The target is ribosome maturation factor RimM from Methylobacillus flagellatus: MQIVSELVIMGRIVAPYGVYGWVKVQPATEYVDSLFDYGRWMLGRGDPKQPEQWQSCEVEKAKVHNDLLLVKLQGIDDRDQAFSCKGMYVAVYRDELPEPEEGEYYWSDLIGLQVRNQQEVDFGQVVDVFATGANDVLVVKGDRERLVPFIGQVVLEVDTDGKTMLVDWDPEF

The starting design is a 66-residue minibinder: SYMDIFENMMRFIERGLGVTRKEREQIERDYRARLRELQEAGLSRAAIRLGLYYFMIGAFRALRQR

Co-folded model of the target and the binder:
């Protein structure tokens, strides 16, 4: 039995560009360079866990301009059509993403992992990740919310299949 | 940069807590002092970064408990 993979949001359409249907896409931070690798995107405004509410759309052309992507989508041919796409998210199925390199992880794969330290203290689940310019920081919610830097000295093991994470972290922090 | 850590951590903290301008300015001054201490100790770049994360997490806890 094959289960439909959930969608991973990779960016958002923020504005039309020009009068021939191009759109400006703001990539999510971790996907700035990889979104071009996909010739077909899922577009939607709904829950990425309900992919039936999303629309498949072929990417005809795309190019980087500053921190944004300029994209021509099939079937979006004038400014009014492009404007109707404003606010839509851009996603691909999780199984279409390349396997990360050793020691690297997609943020979506870290969300939901159960976090424990070496003394088997349960910190709860990863609920968010944010960038700090150096290392990312995990937001871990259990009895209270903790910030745990995603650094090799702190995060000792990550098991995305088993949905667990082992950290060297003081429960008082 | 080391100040990127401060700015991004502070942005996260301010999203969840009311932080006055005076509190932010004091935290920034103390952060810069801590950074100078860590640099003067001759620590590696990784050790300095970890110390700064501990500082900001400590500041977050202190603000939440006030």
């Amino acid at each position: 039995m094959q289960i439909v993979s959930e969608l991973v949001i990779m960016g958002r359409i923020v504005a039309p560009y020009g009068v021939y249907g191009w759109v400006k896409v703001q990539p999510a931070t971790e996907y700035v360079d990889s979104l071009f690798d996909y010739g077909r995107w899922m577009l939607g405004r709904g829950d990425p866990k309900q992919p039936e509410q999303w629309q498949s759309c072929e990417v005809e052309k795309a190019k980087v301009h500053n921190d944004l992507l300029l994209v021509k989508l099939q079937g979006i041919d004038d400014r009014d059509q492009a404007f109707s796409c404003k606010g839509m998210y851009v996603a691909v199925y999780r199984d279409e993403l390349p396997e990360p390199e050793e020691g690297e992880y997609y943020w979506s794969d870290l969300i939901g992992l159960q976090v424990r330290n070496q003394q088997e203290v349960d910190f709860g689940q990863v609920v968010d990740v944010f960038a700090t310019g150096a290392n990312d920081v995990l937001v871990v919610k259990g009895d209270r919310e903790r910030l745990v830097p995603f650094i090799g000295q702190v995060v000792l093991e990550v098991d995305t299949d088993g949905k667990t994470m082992l950290v060297d972290w003081d429960p008082e922090f | 940069s080391y100040m990127d850590i401060f700015e991004n951590m502070m942005r996260f903290i301010e999203r969840g807590l009311g932080v006055t301008r005076k509190e932010r300015e004091q935290i920034e001054r103390d952060y810069r002092a801590r950074l100078r201490e860590l640099q003067e100790a001759g620590l590696s770049r990784a050790a300095i970064r970890l110390g700064l994360y501990y500082f900001m997490i400590g500041a977050f806890r202190a603000l939440r408990q006030r």

The site on RimM is a largely hydrophobic strand surface, including Phe130, Val137, Val139, Leu147 and Pro149. Around it lie a loop from Thr132 to Asn135, the charged pair Arg144 and Glu145, and the aromatic Trp169 and Phe173. The binder meets it with helices 1 and 3, and every residue numbered above 66 here belongs to the target.

All structures and effects are computed, with outcomes drawn from comparing predicted interfaces rather than from measurement. Each step alters the best design so far, called the parent.

What does F60N do in helix 3? It is predicted to weaken binding sharply. The binder's Phe60 rests against target Leu147, and with asparagine there the complex cannot be modelled confidently. A small polar amide is probably a poor partner for leucine.

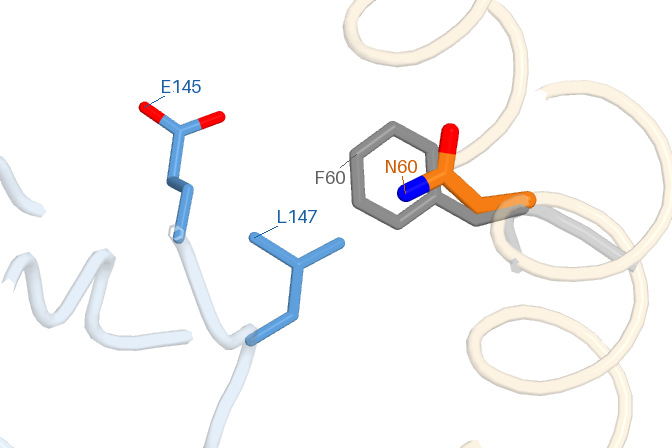
F60N is laid onto the parent's pose near target Glu145 and Leu147, with the old side chain gray, the new one orange and target residues blue. Here and below, any dashes link polar atoms that lie close in one sampled model; some don't hold up in repeat predictions, and the text doesn't count them.

How does R49H fare on the same helix? It ranks about level with the parent, which stays. Arginine and histidine both lie against target Ala134, suggesting that this contact asks for no particular charge.

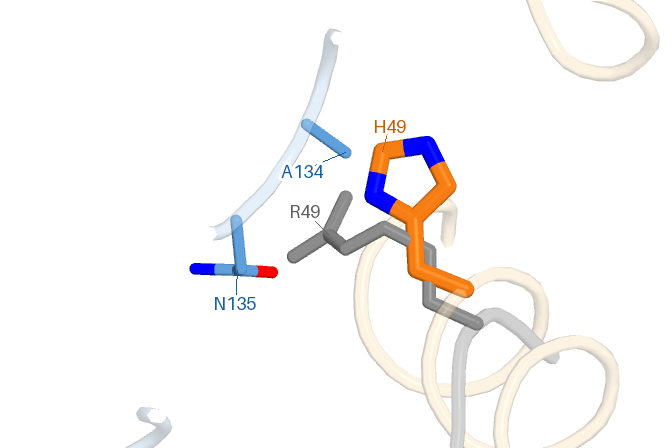
R49H is shown beside target Ala134 and Asn135.

What about D4M in helix 1? The variant ranks far lower. The binder's Asp4 only grazes target Thr132 and Gly133, yet the methionine version has no reliable placement. Such light contacts do not explain the loss.

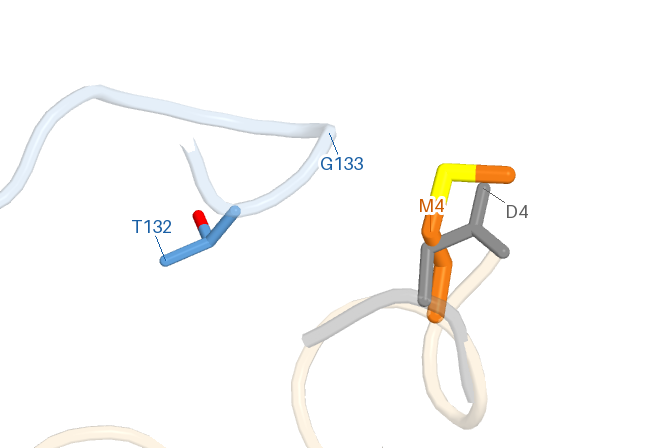
D4M appears with target Thr132 and Gly133.

What follows from R61W in helix 3? It is predicted to destabilize the complex. The binder's Arg61 sits near the like charge of target Arg144, but it also touches Phe173 and hydrogen bonds to the Glu172 backbone. Tryptophan leaves the pose uncertain, perhaps because a rigid ring cannot copy arginine's flexible reach.

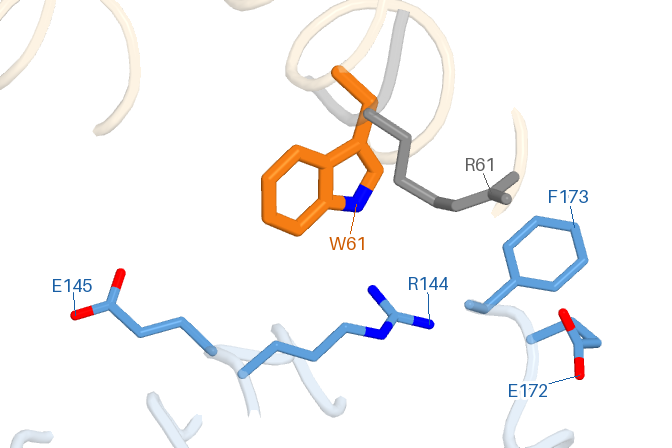
R61W is shown among target Arg144, Glu145, Glu172 and Phe173.

How does F12H in helix 1 compare? It ranks higher and becomes the parent. The binder's Phe12 lies against target Phe130, Val139 and Leu147. Histidine keeps the Phe130 and Leu147 contacts and adds a hydrogen bond to Glu145, while binder Met9 picks up Val137. A ring with polar nitrogens seems to suit this border between hydrophobic and charged surface.

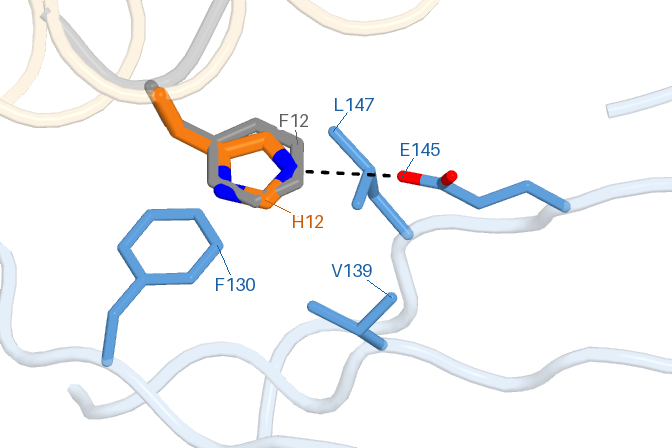
F12H is drawn with target Phe130, Val139, Glu145 and Leu147.

What if that position changes again, through H12I? Predicted binding is much weaker, and no dependable pose emerges. Isoleucine offers neither histidine's hydrogen bond to target Glu145 nor the flat ring shared by histidine and phenylalanine, so hydrophobicity alone appears insufficient.

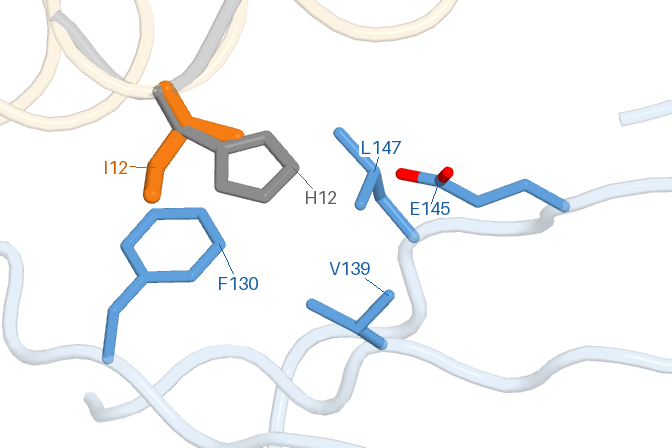
H12I is overlaid on the parent's pose near target Phe130, Val139, Glu145 and Leu147.

What do Y54I, I57W and F60H do together? They are predicted to destabilize the complex severely. In the parent, these helix 3 positions cover target Leu147, Trp169 and Phe173 between them. The variant cannot be placed with confidence. Reshaping that face may spoil its fit, but no single substitution can be blamed.

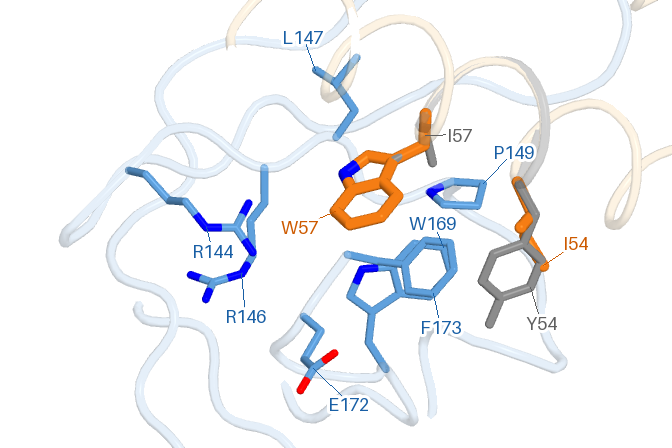
I57W and Y54I are laid onto the parent's pose, with target residues including Leu147, Pro149, Trp169 and Phe173.

How does helix 1 respond to D4L, I5L and M9N? The combination ranks far lower, with its geometry unresolved. In the parent, Asp4 brushes target Thr132, Ile5 meets Ala134, and Met9 lies across Phe130, Thr132 and Val137. Losing methionine's long nonpolar chain is one plausible cost, though its effect is not isolated.

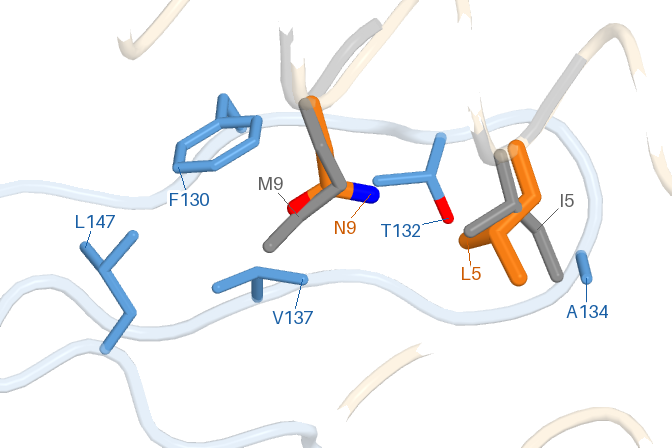
M9N and I5L are overlaid on the parent's pose beside target Phe130, Thr132, Ala134, Val137 and Leu147.

What happens with L50E in helix 3? It is predicted to weaken binding greatly. The binder's Leu50 only skims target Pro149, Ile151 and Val154, and the glutamate variant finds no convincing pose. Those neighbors are all nonpolar, so a charge may lose water there without gaining a partner.

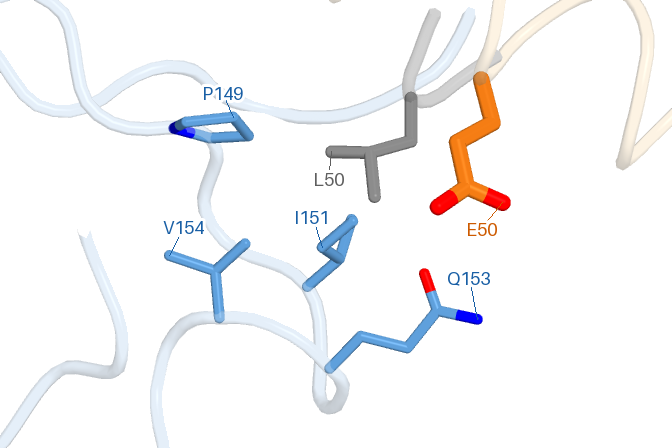
L50E is shown near target Pro149, Ile151, Gln153 and Val154.

Where do H12F, R49Y and I57V leave the design? It ranks far below the parent and has no trustworthy pose. The substitutions remove the side chain that bonds to target Glu145, add a bulky ring by Ala134, and shorten the residue meeting Leu147, Trp169 and Phe173. Phe12 already ranks below histidine, but its share of this loss is unknown.

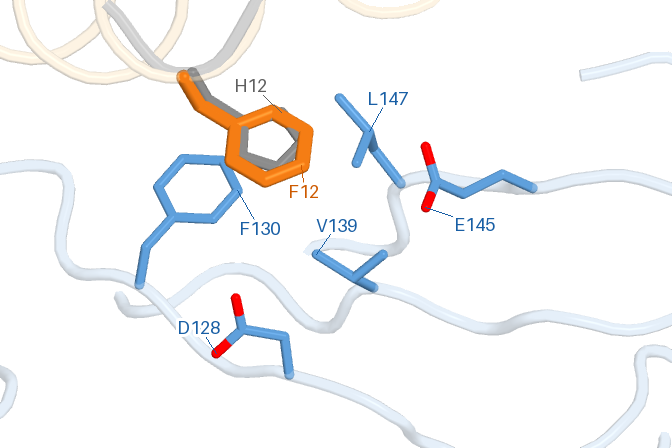
H12F appears with target Asp128, Phe130, Val139, Glu145 and Leu147.

What is the effect of Y53A in helix 3? The modelled complex is strongly destabilized. The binder's Tyr53 hydrogen bonds to target Thr132 and the Asn135 backbone, and also contacts Val137, Pro149 and Ile151. Alanine scarcely reaches Asn135. Neighboring binder residues take up contacts with Pro149 and Ile151, but His12 loses its bond to Glu145. A methyl group probably leaves too much space unfilled.

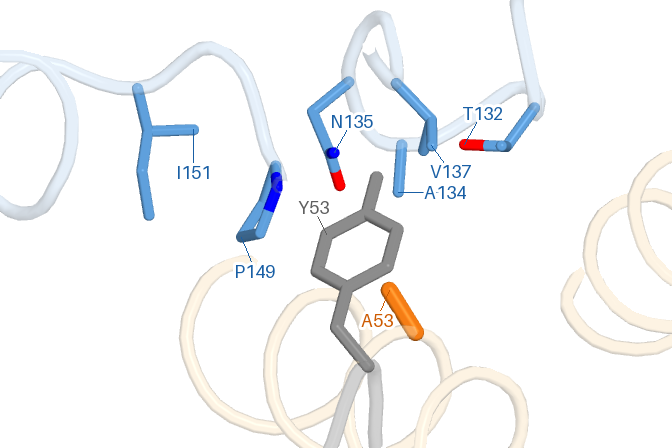
Y53A is drawn among target Thr132, Ala134, Asn135, Val137, Pro149 and Ile151.

How does N8V fare in helix 1? It ranks much lower. The binder's Asn8 sits against target Ala131 and Thr132, whereas valine yields no reliable arrangement. A polar amide may suit the start of this loop better than a branched hydrocarbon, which also tends to be less comfortable in helices.

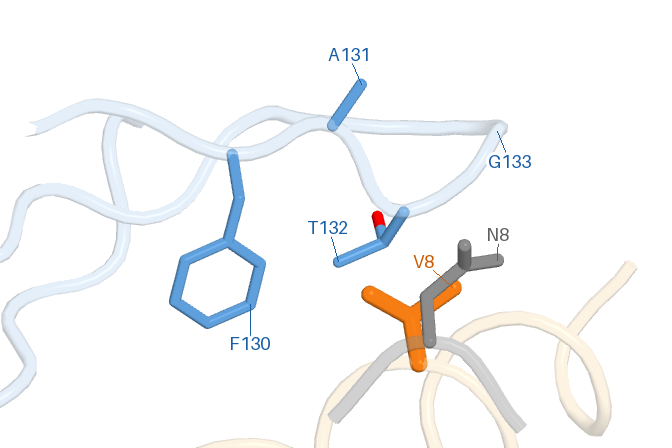
N8V is shown with target Phe130, Ala131, Thr132 and Gly133.

And I5A, one turn away? This substitution is predicted to weaken binding substantially. The binder's Ile5 leans on target Ala134, and the alanine variant's position is uncertain. Against so small a partner, the binder probably has to supply the bulk.

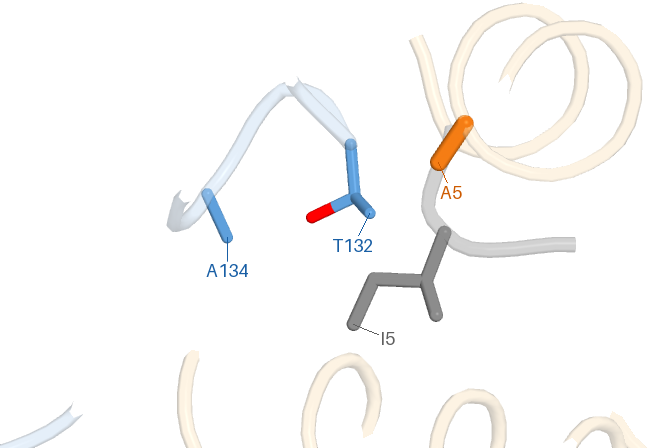
I5A appears beside target Thr132 and Ala134.

What does R15K change in helix 1? The ranking is essentially unmoved, so the parent keeps arginine. Although binder Arg15 forms a salt bridge with target Asp128 in the starting design, it has no persistent contact in this parent, and neither does lysine. Binder Met9 loses Val137 at no evident cost.

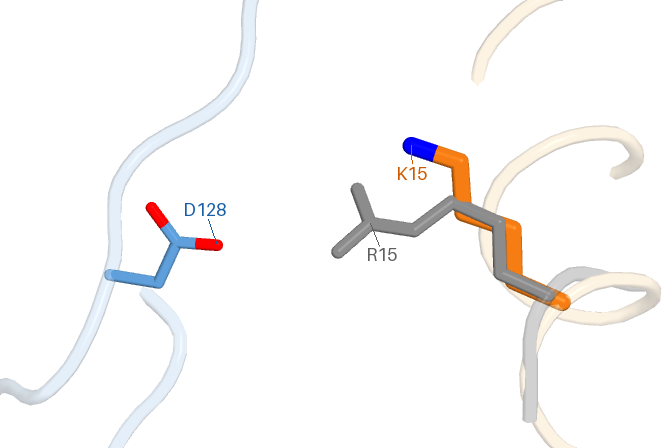
R15K is drawn with target Asp128.

How does D4K compare? It ranks lower. Where the binder's aspartate brushes target Thr132, lysine settles against Gly133, but binder Asn8 loses Ala131 and Met9 loses Val137. The new contact may come at the price of a shift in helix 1.

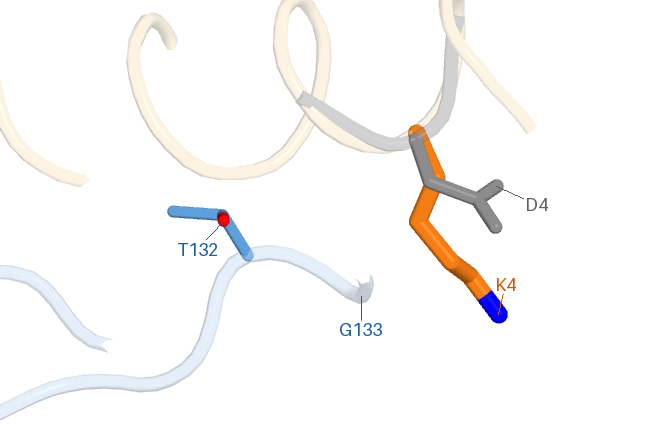
D4K is shown beside target Thr132 and Gly133.

What comes of combining D4R, N8F and R64Q? The set is predicted to destabilize the complex heavily, and gives no confident structure. Binder positions 4 and 8 face target Thr132, while Arg64 in helix 3 bonds to the Glu145 backbone. This step alone cannot say which region is responsible.

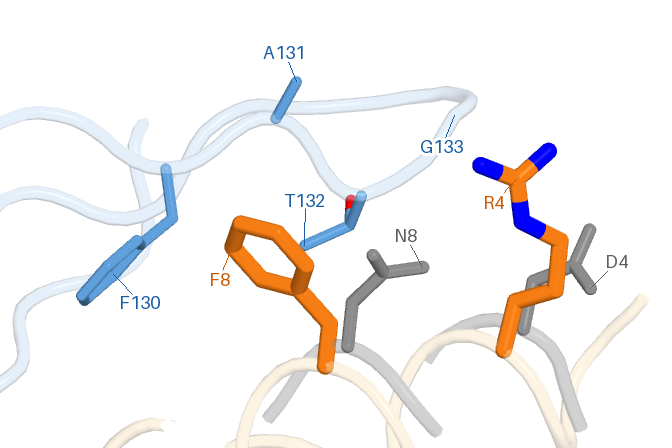
N8F and D4R appear with target Phe130, Ala131, Thr132 and Gly133.

What does R64Q do alone? It is predicted to strengthen binding greatly and joins His12 in the parent. Glutamine keeps the hydrogen bond to the target's Glu145 backbone without placing a positive charge beside Arg144, which likely relieves repulsion. Binder Ile57 gains Pro149, Phe60 gains Glu145, and Arg61 trades Glu172 and Phe173 for Arg144, while Met9 loses Thr132. The previous step's loss therefore points toward its helix 1 substitutions.

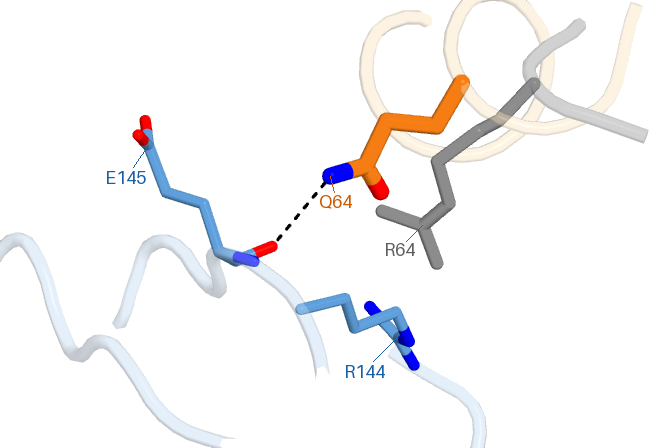
R64Q is shown with target Arg144 and Glu145.

How does I57L fare in helix 3? It ranks lower. Leucine retains isoleucine's contacts with target Leu147, Trp169 and Phe173 but misses Pro149, and binder Tyr53 loses its hold on Thr132. Backbone hydrogen bonds gained by binder Asn8 and Arg61 apparently do not compensate, suggesting that side-chain shape matters here.

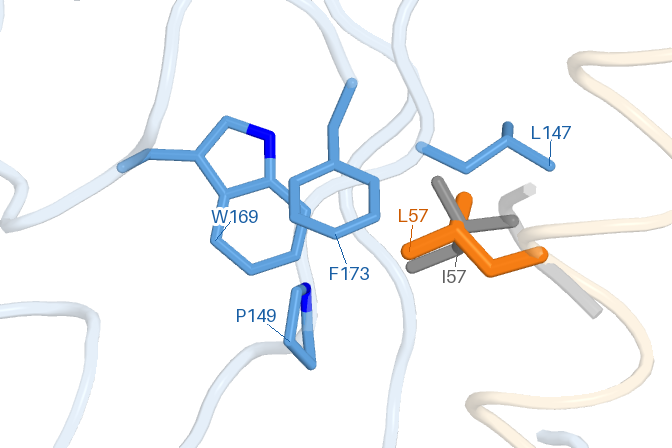
I57L is drawn among target Leu147, Pro149, Trp169 and Phe173.

What results from D4M, R49E and Y53I together? The variant ranks higher, and all three are kept. The binder's Met4 grazes target Thr132 and Gly133, and Glu49 meets Ala134 as arginine does. Ile53 stays against Thr132 and Asn135 without tyrosine's hydrogen bonds. Binder Ile5, Asn8 and Met9 gain interactions with Thr132, while His12 loses its bond to Glu145. Closer engagement of the loop may explain the gain, but no single substitution earns the credit. D4M alone ranks far lower in the starting design, so context seems to matter.

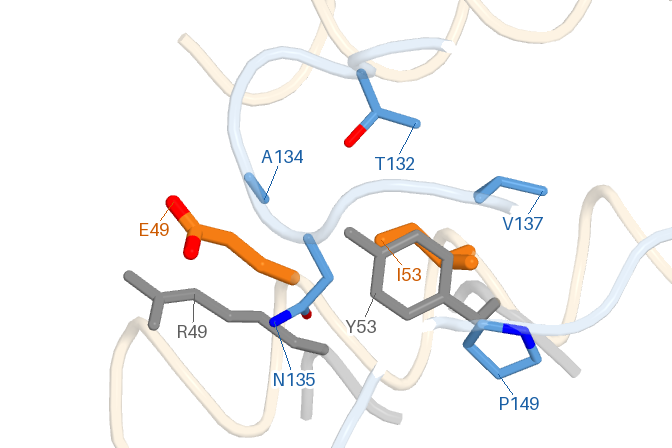
Y53I and R49E appear with target Thr132, Ala134, Asn135, Val137 and Pro149.

The best design of the series carries D4M, F12H, R49E, Y53I and R64Q, ranks far above the start and has a confidently predicted interface: SYMMIFENMMRHIERGLGVTRKEREQIERDYRARLRELQEAGLSRAAIELGLIYFMIGAFRALQQR

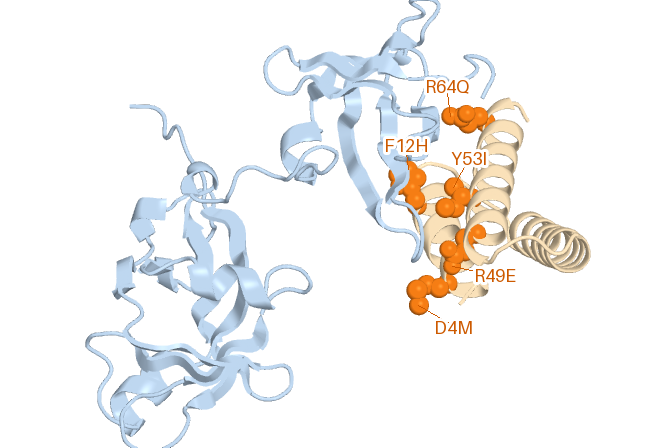
The whole final complex shows the target in pale blue and the binder in pale orange, with side chains that differ from the start as orange spheres.

Against RimM, the predictions favor a hydrophobic face on binder helix 3: Leu50 by target Ile151, Tyr54 on Pro149 and Trp169, Ile57 among Leu147, Pro149 and the aromatic pair, and Phe60 on Leu147. Position 53 appears to need bulk, from tyrosine or, alongside Met4 and Glu49, isoleucine. On helix 1, they favor nonpolar Ile5 and Met9 with polar Asn8 around target Thr132, and a ring at position 12, preferably histidine. Near target Arg144, a neutral hydrogen-bonding side chain is preferred at binder position 64, while arginine outranks tryptophan at 61.

Binder positions 15 and 49 look more tolerant, and position 4 depends on its company. The predictions argue against shrinking positions 5 or 53 to alanine, putting valine at 8, reshaping Ile57, placing a charge at 50 or a small polar residue at 60, and leaving a positive charge at 64.